# Substitutions in an antibody Fv against a Paramecium amidohydrolase

The target was protein N-terminal glutamine amidohydrolase from Paramecium.

Target sequence: MKQHKYTAYYCEENIYNLVQDMMEEKQDHLTQHYAVLITNPFQQTYIKCQKSSPLVVWDYHVIMVVKHTYQQEGKITQNSFVYDFDSTLPMNCDFNTYFKQALGFQKPQATLKSWFRVVDGQKYIDYFASDRHHMIKNGKYLQPPPQYPCIKGSKQEKNNNLQDYLDTTNNDPLLGKWMTEEQFQQFFAAKKA

Starting Fv, numbered sequentially along each chain: VH: EVQLVESGGGLVQPGGSLRLSCAASGFTLSKYFMHWVRQAPGKGLEWVAYIYTKVDSTYYADSVKGRFTISADTSKNTAYLQMNSLRAEDTAVYYCARLFKTYGGGMIYRFGFDYWGQGTLVTVSS VL: DIQMTQSPSSLSASVGDRVTITCRASQSVYDFVAWYQQKPGKAPKLLIYSASTLQSGVPSRFSGSRSGTDFTLTISSLQPEDFATYYCQQNFYYPLTFGQGTKVEIK

Here is the predicted structure of the unmutated complex.
């Protein structure tokens, strides 16, 4: 059984490695892997069912969602599953369950609802890069860094673009567009056609 | 050193207006939620309003909504509370306070008012 | 609006006593509760945030705890400088709300 790399507080890198691992194990057109960055203009996003606390406020968080498409007897069915390393919910959690329990609760006010950047897995692997400078203050890491070299996607020329993914004003199609909670829920909701 | 200094309190008749100032030093005001909290003589603390200038967000207690306006001038590192249509029940010491957030990479926020001004007294009386 | 019901409204204690103040939220506010100390003529001072986390520079005799919607501030051995009024505050839902206060007096 393959263990996935995990470094506390480096959620964008944890998910990068997970997407890479999952795509290397199985890749077909019926399985779509997405990296999902969660934040808002306040950089104050609320997520329940977290290992560190029943409710955590992140400046941003990153999860993976995998969408499976099946065709059986002329009907198209889609089911999605969530991978959140920091959740008390199991890896491969049913999307509707994860959304209802961890995301879809009343926020302190409507403007503090989460925004979701849904990034195609292959594009995340090819273009994401982090030099980890956001974790350095006064020459010291705020949290122990991963023991592997900084991530730089094979098609990325810069050593760092994490802040572009987190910029709530940036809707570059390569990075994926920001979705509301409703749009995110609808995009990954189970469907039977 | 972080400091908050309120000013602009005084005696005013019912229906009158006052403008309170909260001058901040030792930190950049636009990076924090700035709050007003009031305390009537001999009474407890009552939250009034906040401003977060980074996203132009404001919020008000129902008791002051429509009468009070919170604002800020980031070039002066100062928050303001414009109080109109003042009533006797608005008599209080008015504090400004900074909403503290803990920092960490990939970051779990935790909240409290870690710095308060000394307060400025507003008296609404005939 | 979330009510924070604080008890007792006042208490008398001697130096060295263990003091417990409780605060009940009218619905879950998770662990988004702070405790403040206020001395006469002064602004409040943050003691505890996140229900149980001690603010920097606050003596270790102060502690906070949570059980569901019940929150407790404890002073393990009361000191002369601890005679003050204490307030709890929830800071999850707007409007933010305070308990009515607990005055701790010397006996």
């Amino acid at each position: 059984m393959k263990q996935h790399k995990y470094t506390a507080y480096y959620c964008e890198e944890n998910i990068y490695n997970l997407v890479q691992d999952m795509m290397e194990e199985k890749q077909d057109h019926l399985t779509q892997h997405y990296a999902v960055l969660i934040t808002n203009p306040f950089q104050q996003t609320y997520i329940k069912c977290q290992k560190s606390s029943p409710l955590v406020v992140w400046d941003y968080h990153v999860i993976m969602v995998v969408k499976h498409t099946y065709q059986q007897e002329g009907k198209i069915t889609q089911n999605s599953f969530v991978y959140d390393f920091d959740s008390t919910l199991p890896m491969n959690c049913d999307f509707n369950t994860y959304f209802k329990q961890a995301l879809g609760f009343q926020k302190p006010q409507a403007t503090l609802k989460s925004w979701f950047r849904v990034v195609d897995g292959q594009k995340y692997i090819d273009y994401f890069a982090s030099d980890r400078h956001h974790m350095i203050k006064n020459g010291k890491y705020l949290q122990p860094p991963p023991q592997y070299p900084c991530i730089k996607g094979s098609k990325q020329e810069k050593n760092n673009n994490l802040q572009d993914y987190l910029d709530t004003t940036n809707n570059d199609p390569l990075l994926g567009k920001w979705m509301t909670e409703e749009q995110f829920q609808q995009f990954f909701a189970a469907k039977k056609a | 050193e972080v400091q908050l200094v309120e000013s602009g309190g005084g005696l005013v008749q019912p229906g009158g207006s006052l403008r309170l100032s909260c001058a901040a030093s030792g930190f950049t005001l636009s990076k924090y939620f700035m709050h007003w909290v009031r305390q009537a003589p001999g009474k407890g603390l009552e939250w009034v309003a906040y401003i977060y200038t980074k996203v132009d967000s404001t919020y008000y207690a129902d008791s002051v909504k429509g009468r009070f306006t919170i604002s800020a001038d980031t070039s002066k590192n100062t928050a303001y509370l414009q109080m109109n249509s003042l009533r006797a029940e608005d008599t209080a010491v008015y504090y400004c306070a900074r909403l503290f957030k803990t920092y960490g990479g990939g970051m779990i926020y935790r909240f409290g008012f870690d710095y308060w001004g000394q307060g400025t007294l507003v008296t609404v009386s005939s | 609006d979330i009510q924070m019901t604080q008890s007792p409204s006042s208490l008398s204690a001697s130096v060295g006593d263990r003091v417990t103040i409780t605060c009940r939220a009218s619905q879950s506010v998770y662990d988004f509760v702070a405790w403040y100390q206020q001395k006469p003529g002064k602004a409040p001072k943050l003691l505890i945030y996140s229900a149980s986390t001690l603010q920097s520079g606050v003596p270790s005799r102060f502690s906070g705890s949570r059980s569901g919607t019940d929150f407790t501030l404890t002073i393990s051995s009361l000191q002369p400088e601890d005679f003050a009024t204490y307030y709890c505050q929830q800071n999850f839902y707007y409007p933010l709300t305070f308990g009515q206060g607990t005055k701790v007096e010397i006996k």

Nothing was measured: all structures and effects on binding are model predictions.

## The heavy-chain loops

The first mutant carried heavy I108K, in CDR-H3, where isoleucine had packed against target Y9 and V56. Predicted affinity decreased. Lysine reached target S52, V56 and W58 but left Y9, and heavy Y109 lost contact with W58. A charged, flexible side chain probably suited this largely hydrophobic patch poorly. The starting design remained the baseline.

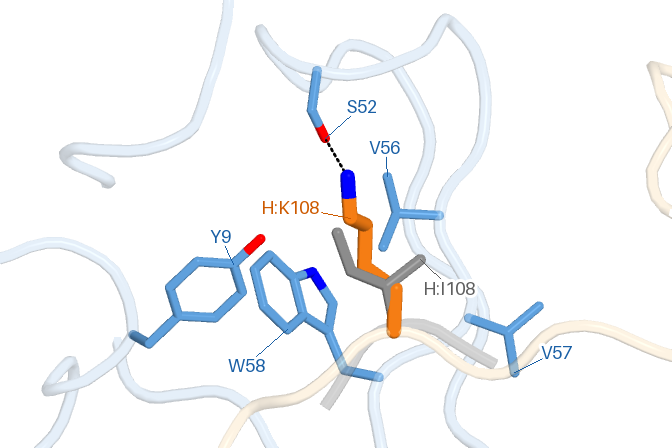
Heavy I108K near target Y9, V56 and W58, with the old side chain gray, the new one orange and target residues blue. In every panel, a dashed line is a polar contact in that particular model; the discussion ignores those that don't recur across predictions.

Heavy Y52W replaced a CDR-H2 tyrosine that lay against target F42. The modelled interaction became much weaker. Tryptophan still met F42, but heavy Y109 lost target W58, suggesting that the larger ring disturbed the fit beyond its own site.

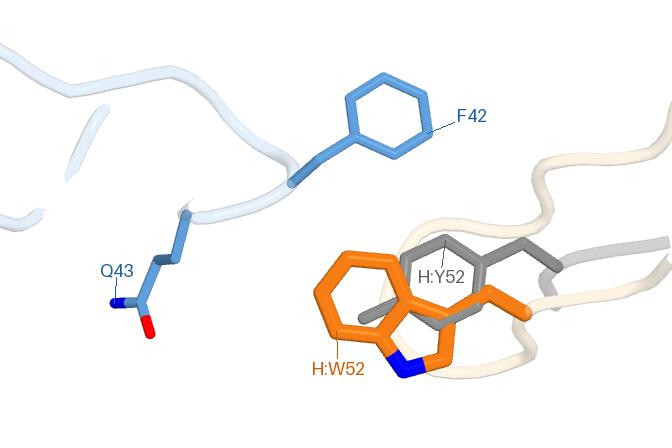
Heavy Y52W beside target F42 and Q43.

Heavy M107W altered a CDR-H3 residue that packed on target D59 and hydrogen-bonded to it through the main chain. The substitution was predicted to be harmful. Tryptophan kept the bond between backbones and reached target L142, while heavy F111 lost target Q44. The rigid indole may have displaced the loop.

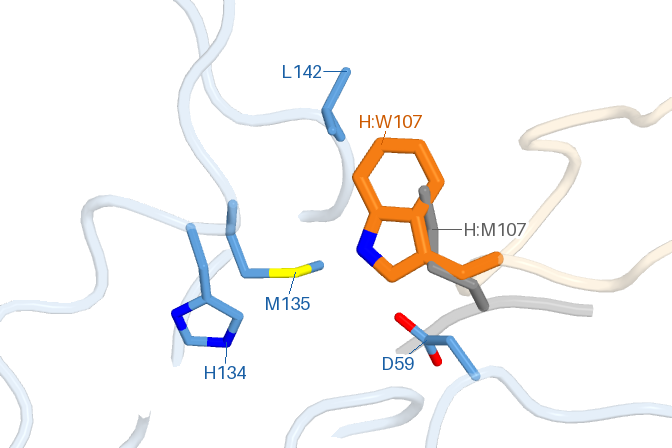
Heavy M107W with target D59, H134, M135 and L142.

## The light-chain CDR3

Light Y93L changed a tyrosine that only grazed target P108. Predicted affinity was essentially unchanged, and the substitution was not kept. Leucine packed more fully on P108, but light F92 lost target Y46, so gain and loss may have cancelled.

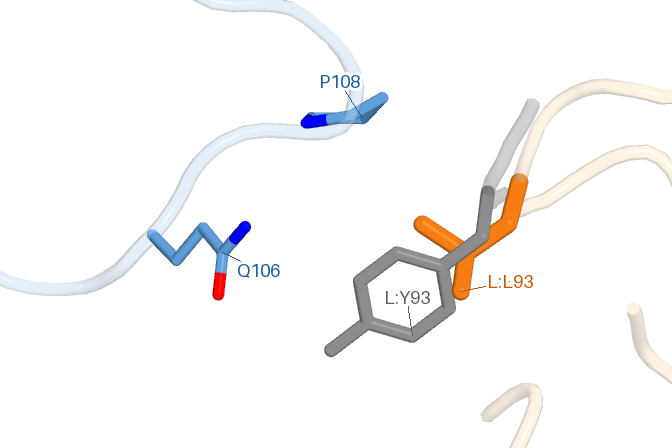
Light Y93L near target Q106 and P108.

Next door, light F92L replaced a ring resting on target Y46, L55 and P108. The modelled interface improved, and this mutant became the baseline. Leucine retained those partners and light Y93 settled onto P108, although light Y30 lost target K48. A smaller hydrophobic side chain apparently fitted the site while leaving room for its neighbor.

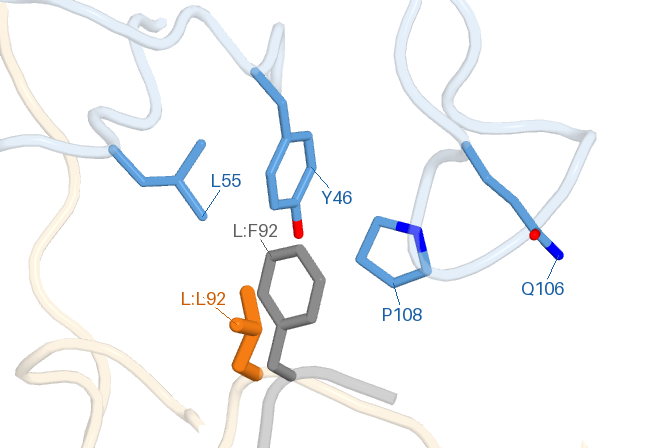
Light F92L among target Y46, L55, Q106 and P108.

## Around target F42 and Q44

In CDR-H1, heavy F33I exchanged a phenylalanine that touched target F42 and Q44. It was predicted to be harmless but offered no gain, so the baseline stood. Isoleucine contacted only F42, which heavy Y50 now also packed against, perhaps compensating for the missing ring.

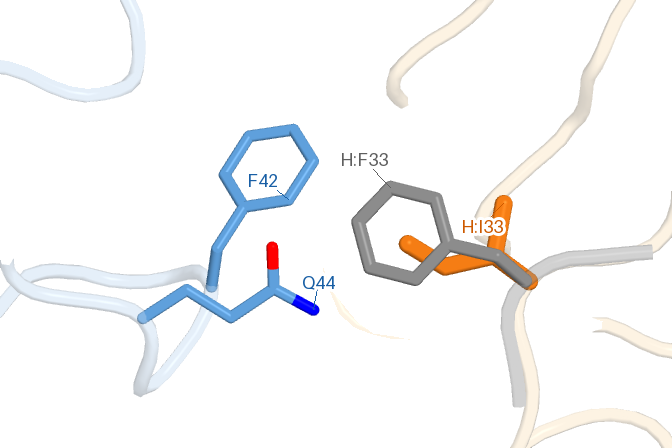
Heavy F33I beside target F42 and Q44.

Heavy F111S removed a CDR-H3 ring that lay on target Q44 and V57. Predicted affinity was lower. Serine made no lasting contact, and heavy Y109 lost both its hydrogen bond to the target Q43 backbone and its packing on target D59. A new bond from the heavy G104 backbone to D59 did not make up for this. The ring probably helped position Y109 as well as covering the target.

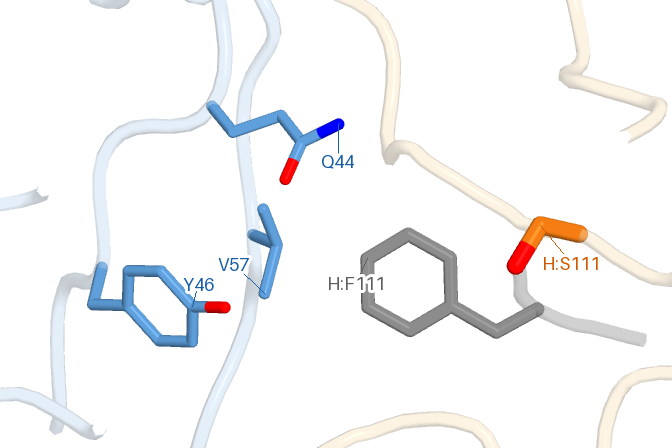
Heavy F111S with target Q44, Y46 and V57.

The next mutant combined heavy Y52I, at the contact with target F42, and heavy L99R, at a position with no stable target contact. Predicted affinity fell sharply. The model could not place the antibody reliably, so no new contacts could be read and neither substitution could be blamed alone.

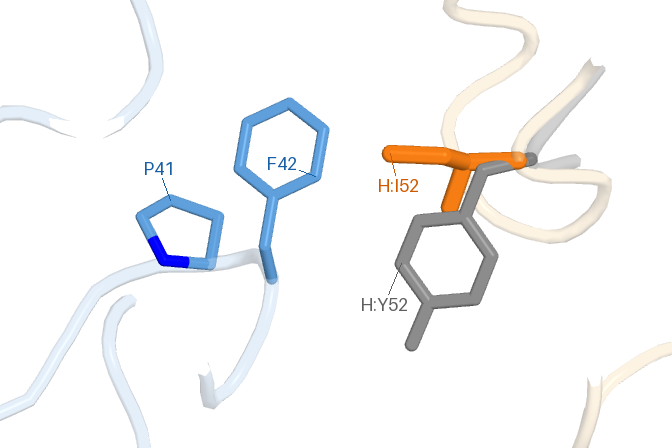
Heavy Y52I overlaid on the baseline pose, near target P41 and F42.

Heavy Y52L changed the same tyrosine against target F42, this time by itself. The modelled interaction weakened. Leucine still touched F42, so the contacts alone did not explain the result. Together with the tryptophan mutant, it suggested that the shape of tyrosine mattered more than simple hydrophobicity.

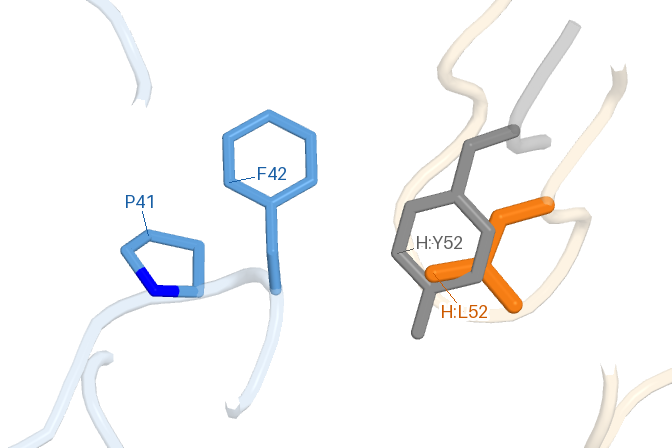
Heavy Y52L beside target P41 and F42.

## Around target D59 and L55

Heavy Y52F, which removed the hydroxyl from the ring on target F42, was paired with heavy G105R, at a glycine whose backbone bonded to target D59. The modelled interface deteriorated. Phenylalanine stayed on F42, while arginine formed a salt bridge with D59, hydrogen-bonded to target Y60 and packed on target H134 and M135. However, heavy M107 lost its main-chain bonds to D59, and light L92 lost target P108. The new polar contacts may have come at the expense of better ones, though the missing hydroxyl could also have mattered.

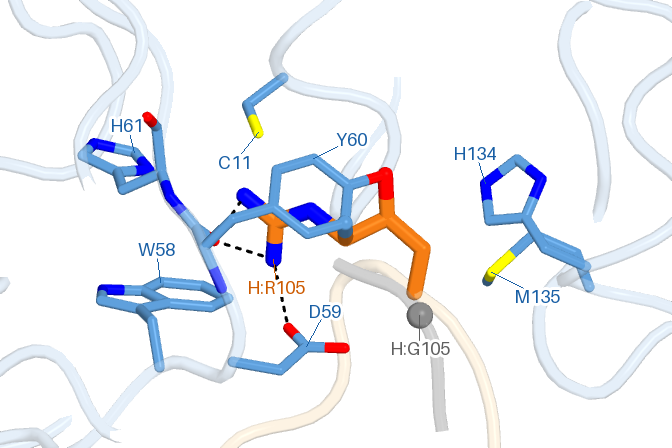
Heavy G105R with target D59, Y60, H134 and M135.

Another mutant joined heavy I108F, where isoleucine touched target Y9, V56 and W58, with light L92Y, where leucine touched target Y46, L55 and P108. The pair was predicted to be harmful. Heavy F108 contacted V56 and V57 but left Y9 and W58. Light Y92 kept its partners and added a hydrogen bond to the target Q106 backbone. Either ring may have been too bulky for its site.

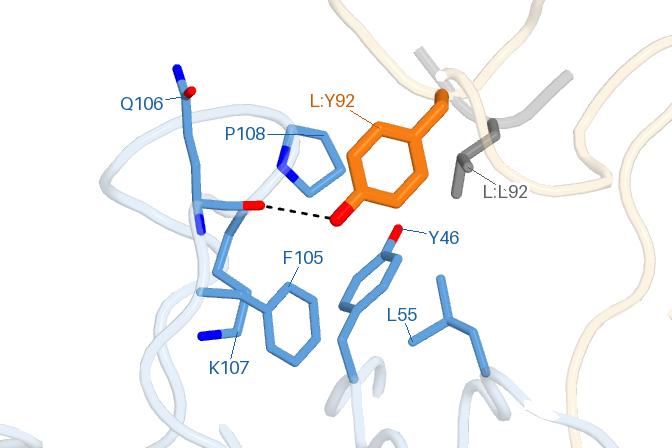
Light L92Y among target Y46, L55, Q106 and P108.

Heavy M107H replaced a methionine that, in this baseline, packed on target Y9 and Q143 and bonded to target D59 through its main chain. Predicted affinity held about level, and methionine was retained. Histidine gave up Y9 and Q143 but kept the backbone pairing with D59 and bonded to it through the side chain. Hydrophobic packing seemed to have been traded evenly for a polar contact.

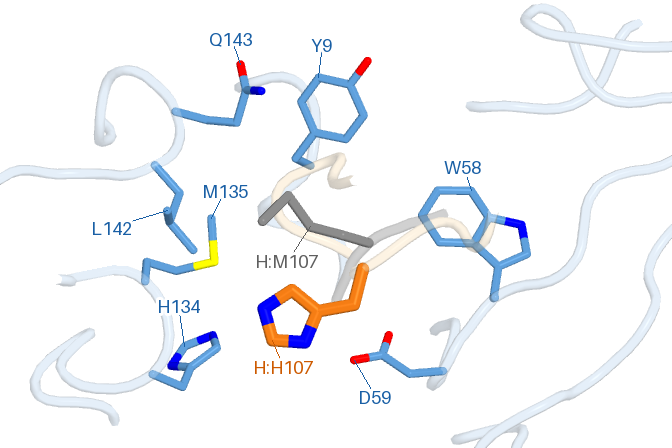
Heavy M107H near target Y9, D59 and Q143.

Heavy G105Y, at the glycine bonded to target D59, came with light Y30W, at a CDR-L1 tyrosine on target P54 and L55. The modelled interaction grew weaker. Heavy Y105 lost the bond and merely brushed target Y9 and M135, while light W30 kept the same partners. As with arginine, a large side chain may have hindered a loop shape that glycine allowed, but neither mutant isolated that effect.

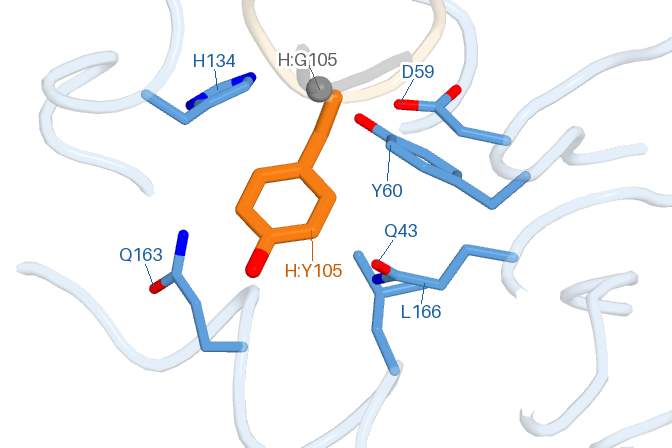
Heavy G105Y near target Q43, D59, Y60 and H134.

Heavy G104I and heavy M107Q were introduced together. The glycine had skimmed target D59, M135 and L142, and the methionine had touched target Y9 and Q143 while bonding to D59. Predicted affinity increased, and both substitutions entered the baseline. Heavy I104 only brushed Y9. Heavy Q107 kept the backbone pairing with D59, packed along target W58, D59 and Y60, and hydrogen-bonded to Y60.

Elsewhere, heavy F33 reached target T111, heavy Y59 bonded to target Q109 and light F32 gained target Y46, although light L92 lost target P108. A slender amide plausibly suited this polar and aromatic stretch, but isoleucine could also have helped by shaping the loop.

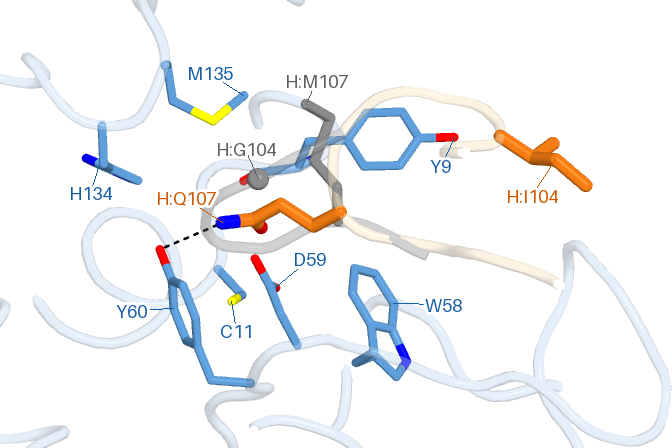
Heavy M107Q and G104I with target Y9, W58, D59 and Y60.

Heavy I108V shortened the side chain lying on target Y9, V56 and W58. Predicted affinity was lower. Valine kept V56 and W58 but no longer reached Y9. Lysine and phenylalanine had lost that contact too, suggesting that isoleucine had the length and shape to span the patch.

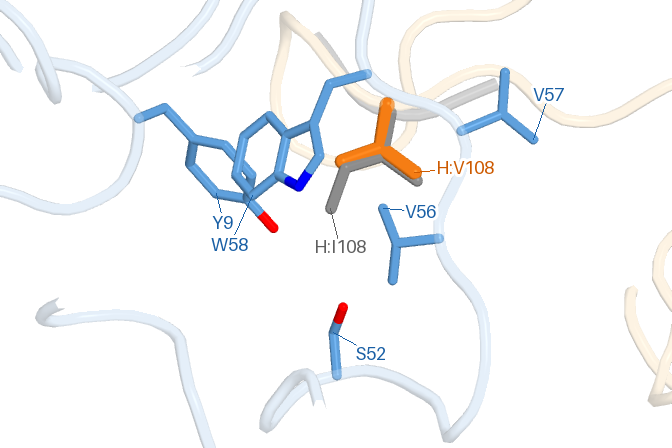
Heavy I108V near target Y9, V56 and W58.

Heavy F100G, at a residue without lasting target contact, was combined with light F32L, at a ring packed on target Y46, L55 and V57. The modelled interface deteriorated greatly. Light L32 only skimmed Y46 and L55. Heavy G100 remained out of contact, and although heavy I108 gained target D59, heavy Q107 lost its hydrogen bonds to D59 and target Y60. Lost light-chain packing, a loosened CDR-H3 or both could have been responsible.

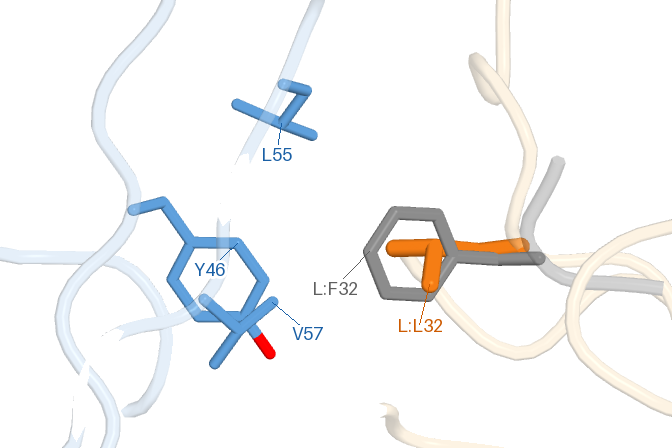
Light F32L beside target Y46, L55 and V57.

## The interface as a whole

The best design carried light F92L, heavy G104I and heavy M107Q. Its predicted affinity was much higher than that of the starting design, and its interface was modelled with confidence.

Its sequence: VH: EVQLVESGGGLVQPGGSLRLSCAASGFTLSKYFMHWVRQAPGKGLEWVAYIYTKVDSTYYADSVKGRFTISADTSKNTAYLQMNSLRAEDTAVYYCARLFKTYIGGQIYRFGFDYWGQGTLVTVSS VL: DIQMTQSPSSLSASVGDRVTITCRASQSVYDFVAWYQQKPGKAPKLLIYSASTLQSGVPSRFSGSRSGTDFTLTISSLQPEDFATYYCQQNLYYPLTFGQGTKVEIK

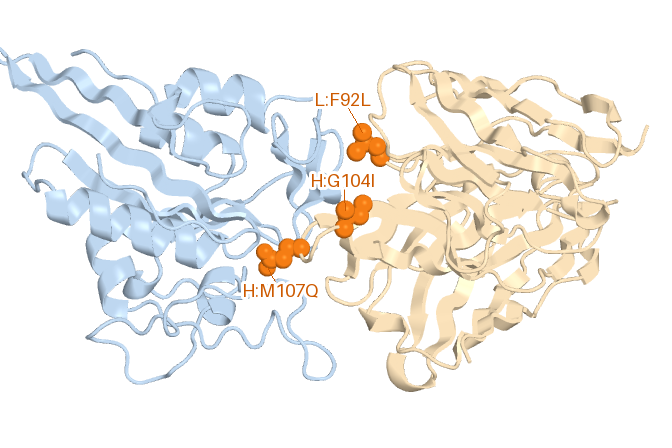
The final complex, with the target pale blue, the binder pale orange and the substituted side chains as orange spheres.

The predictions favored a CDR-H3 paired backbone to backbone with target V57 and D59, through heavy Y109 and Q107. Around that pairing, they favored isoleucine at heavy 108 to span target Y9, V56 and W58, and phenylalanine at heavy 111 against target Q44. Heavy 107 accepted methionine or histidine and did best as glutamine, in combination with heavy I104.

Target F42 was best met by tyrosine at heavy 52, while heavy 33 tolerated either phenylalanine or isoleucine. The hydrophobic patch at target Y46 and L55 favored leucine at light 92, alongside the ring of light F32.

The predictions argued against charge or a different size at heavy 108, tryptophan at heavy 107, serine at heavy 111 and any tested replacement of heavy Y52. Evidence from paired substitutions also cautioned against enlarging heavy G105, introducing arginine at heavy 99, or removing the rings of heavy F100 and light F32 together. An added salt bridge or hydrogen bond was not enough by itself: the modelled gains came where the backbone pairing survived and neighboring residues packed better too.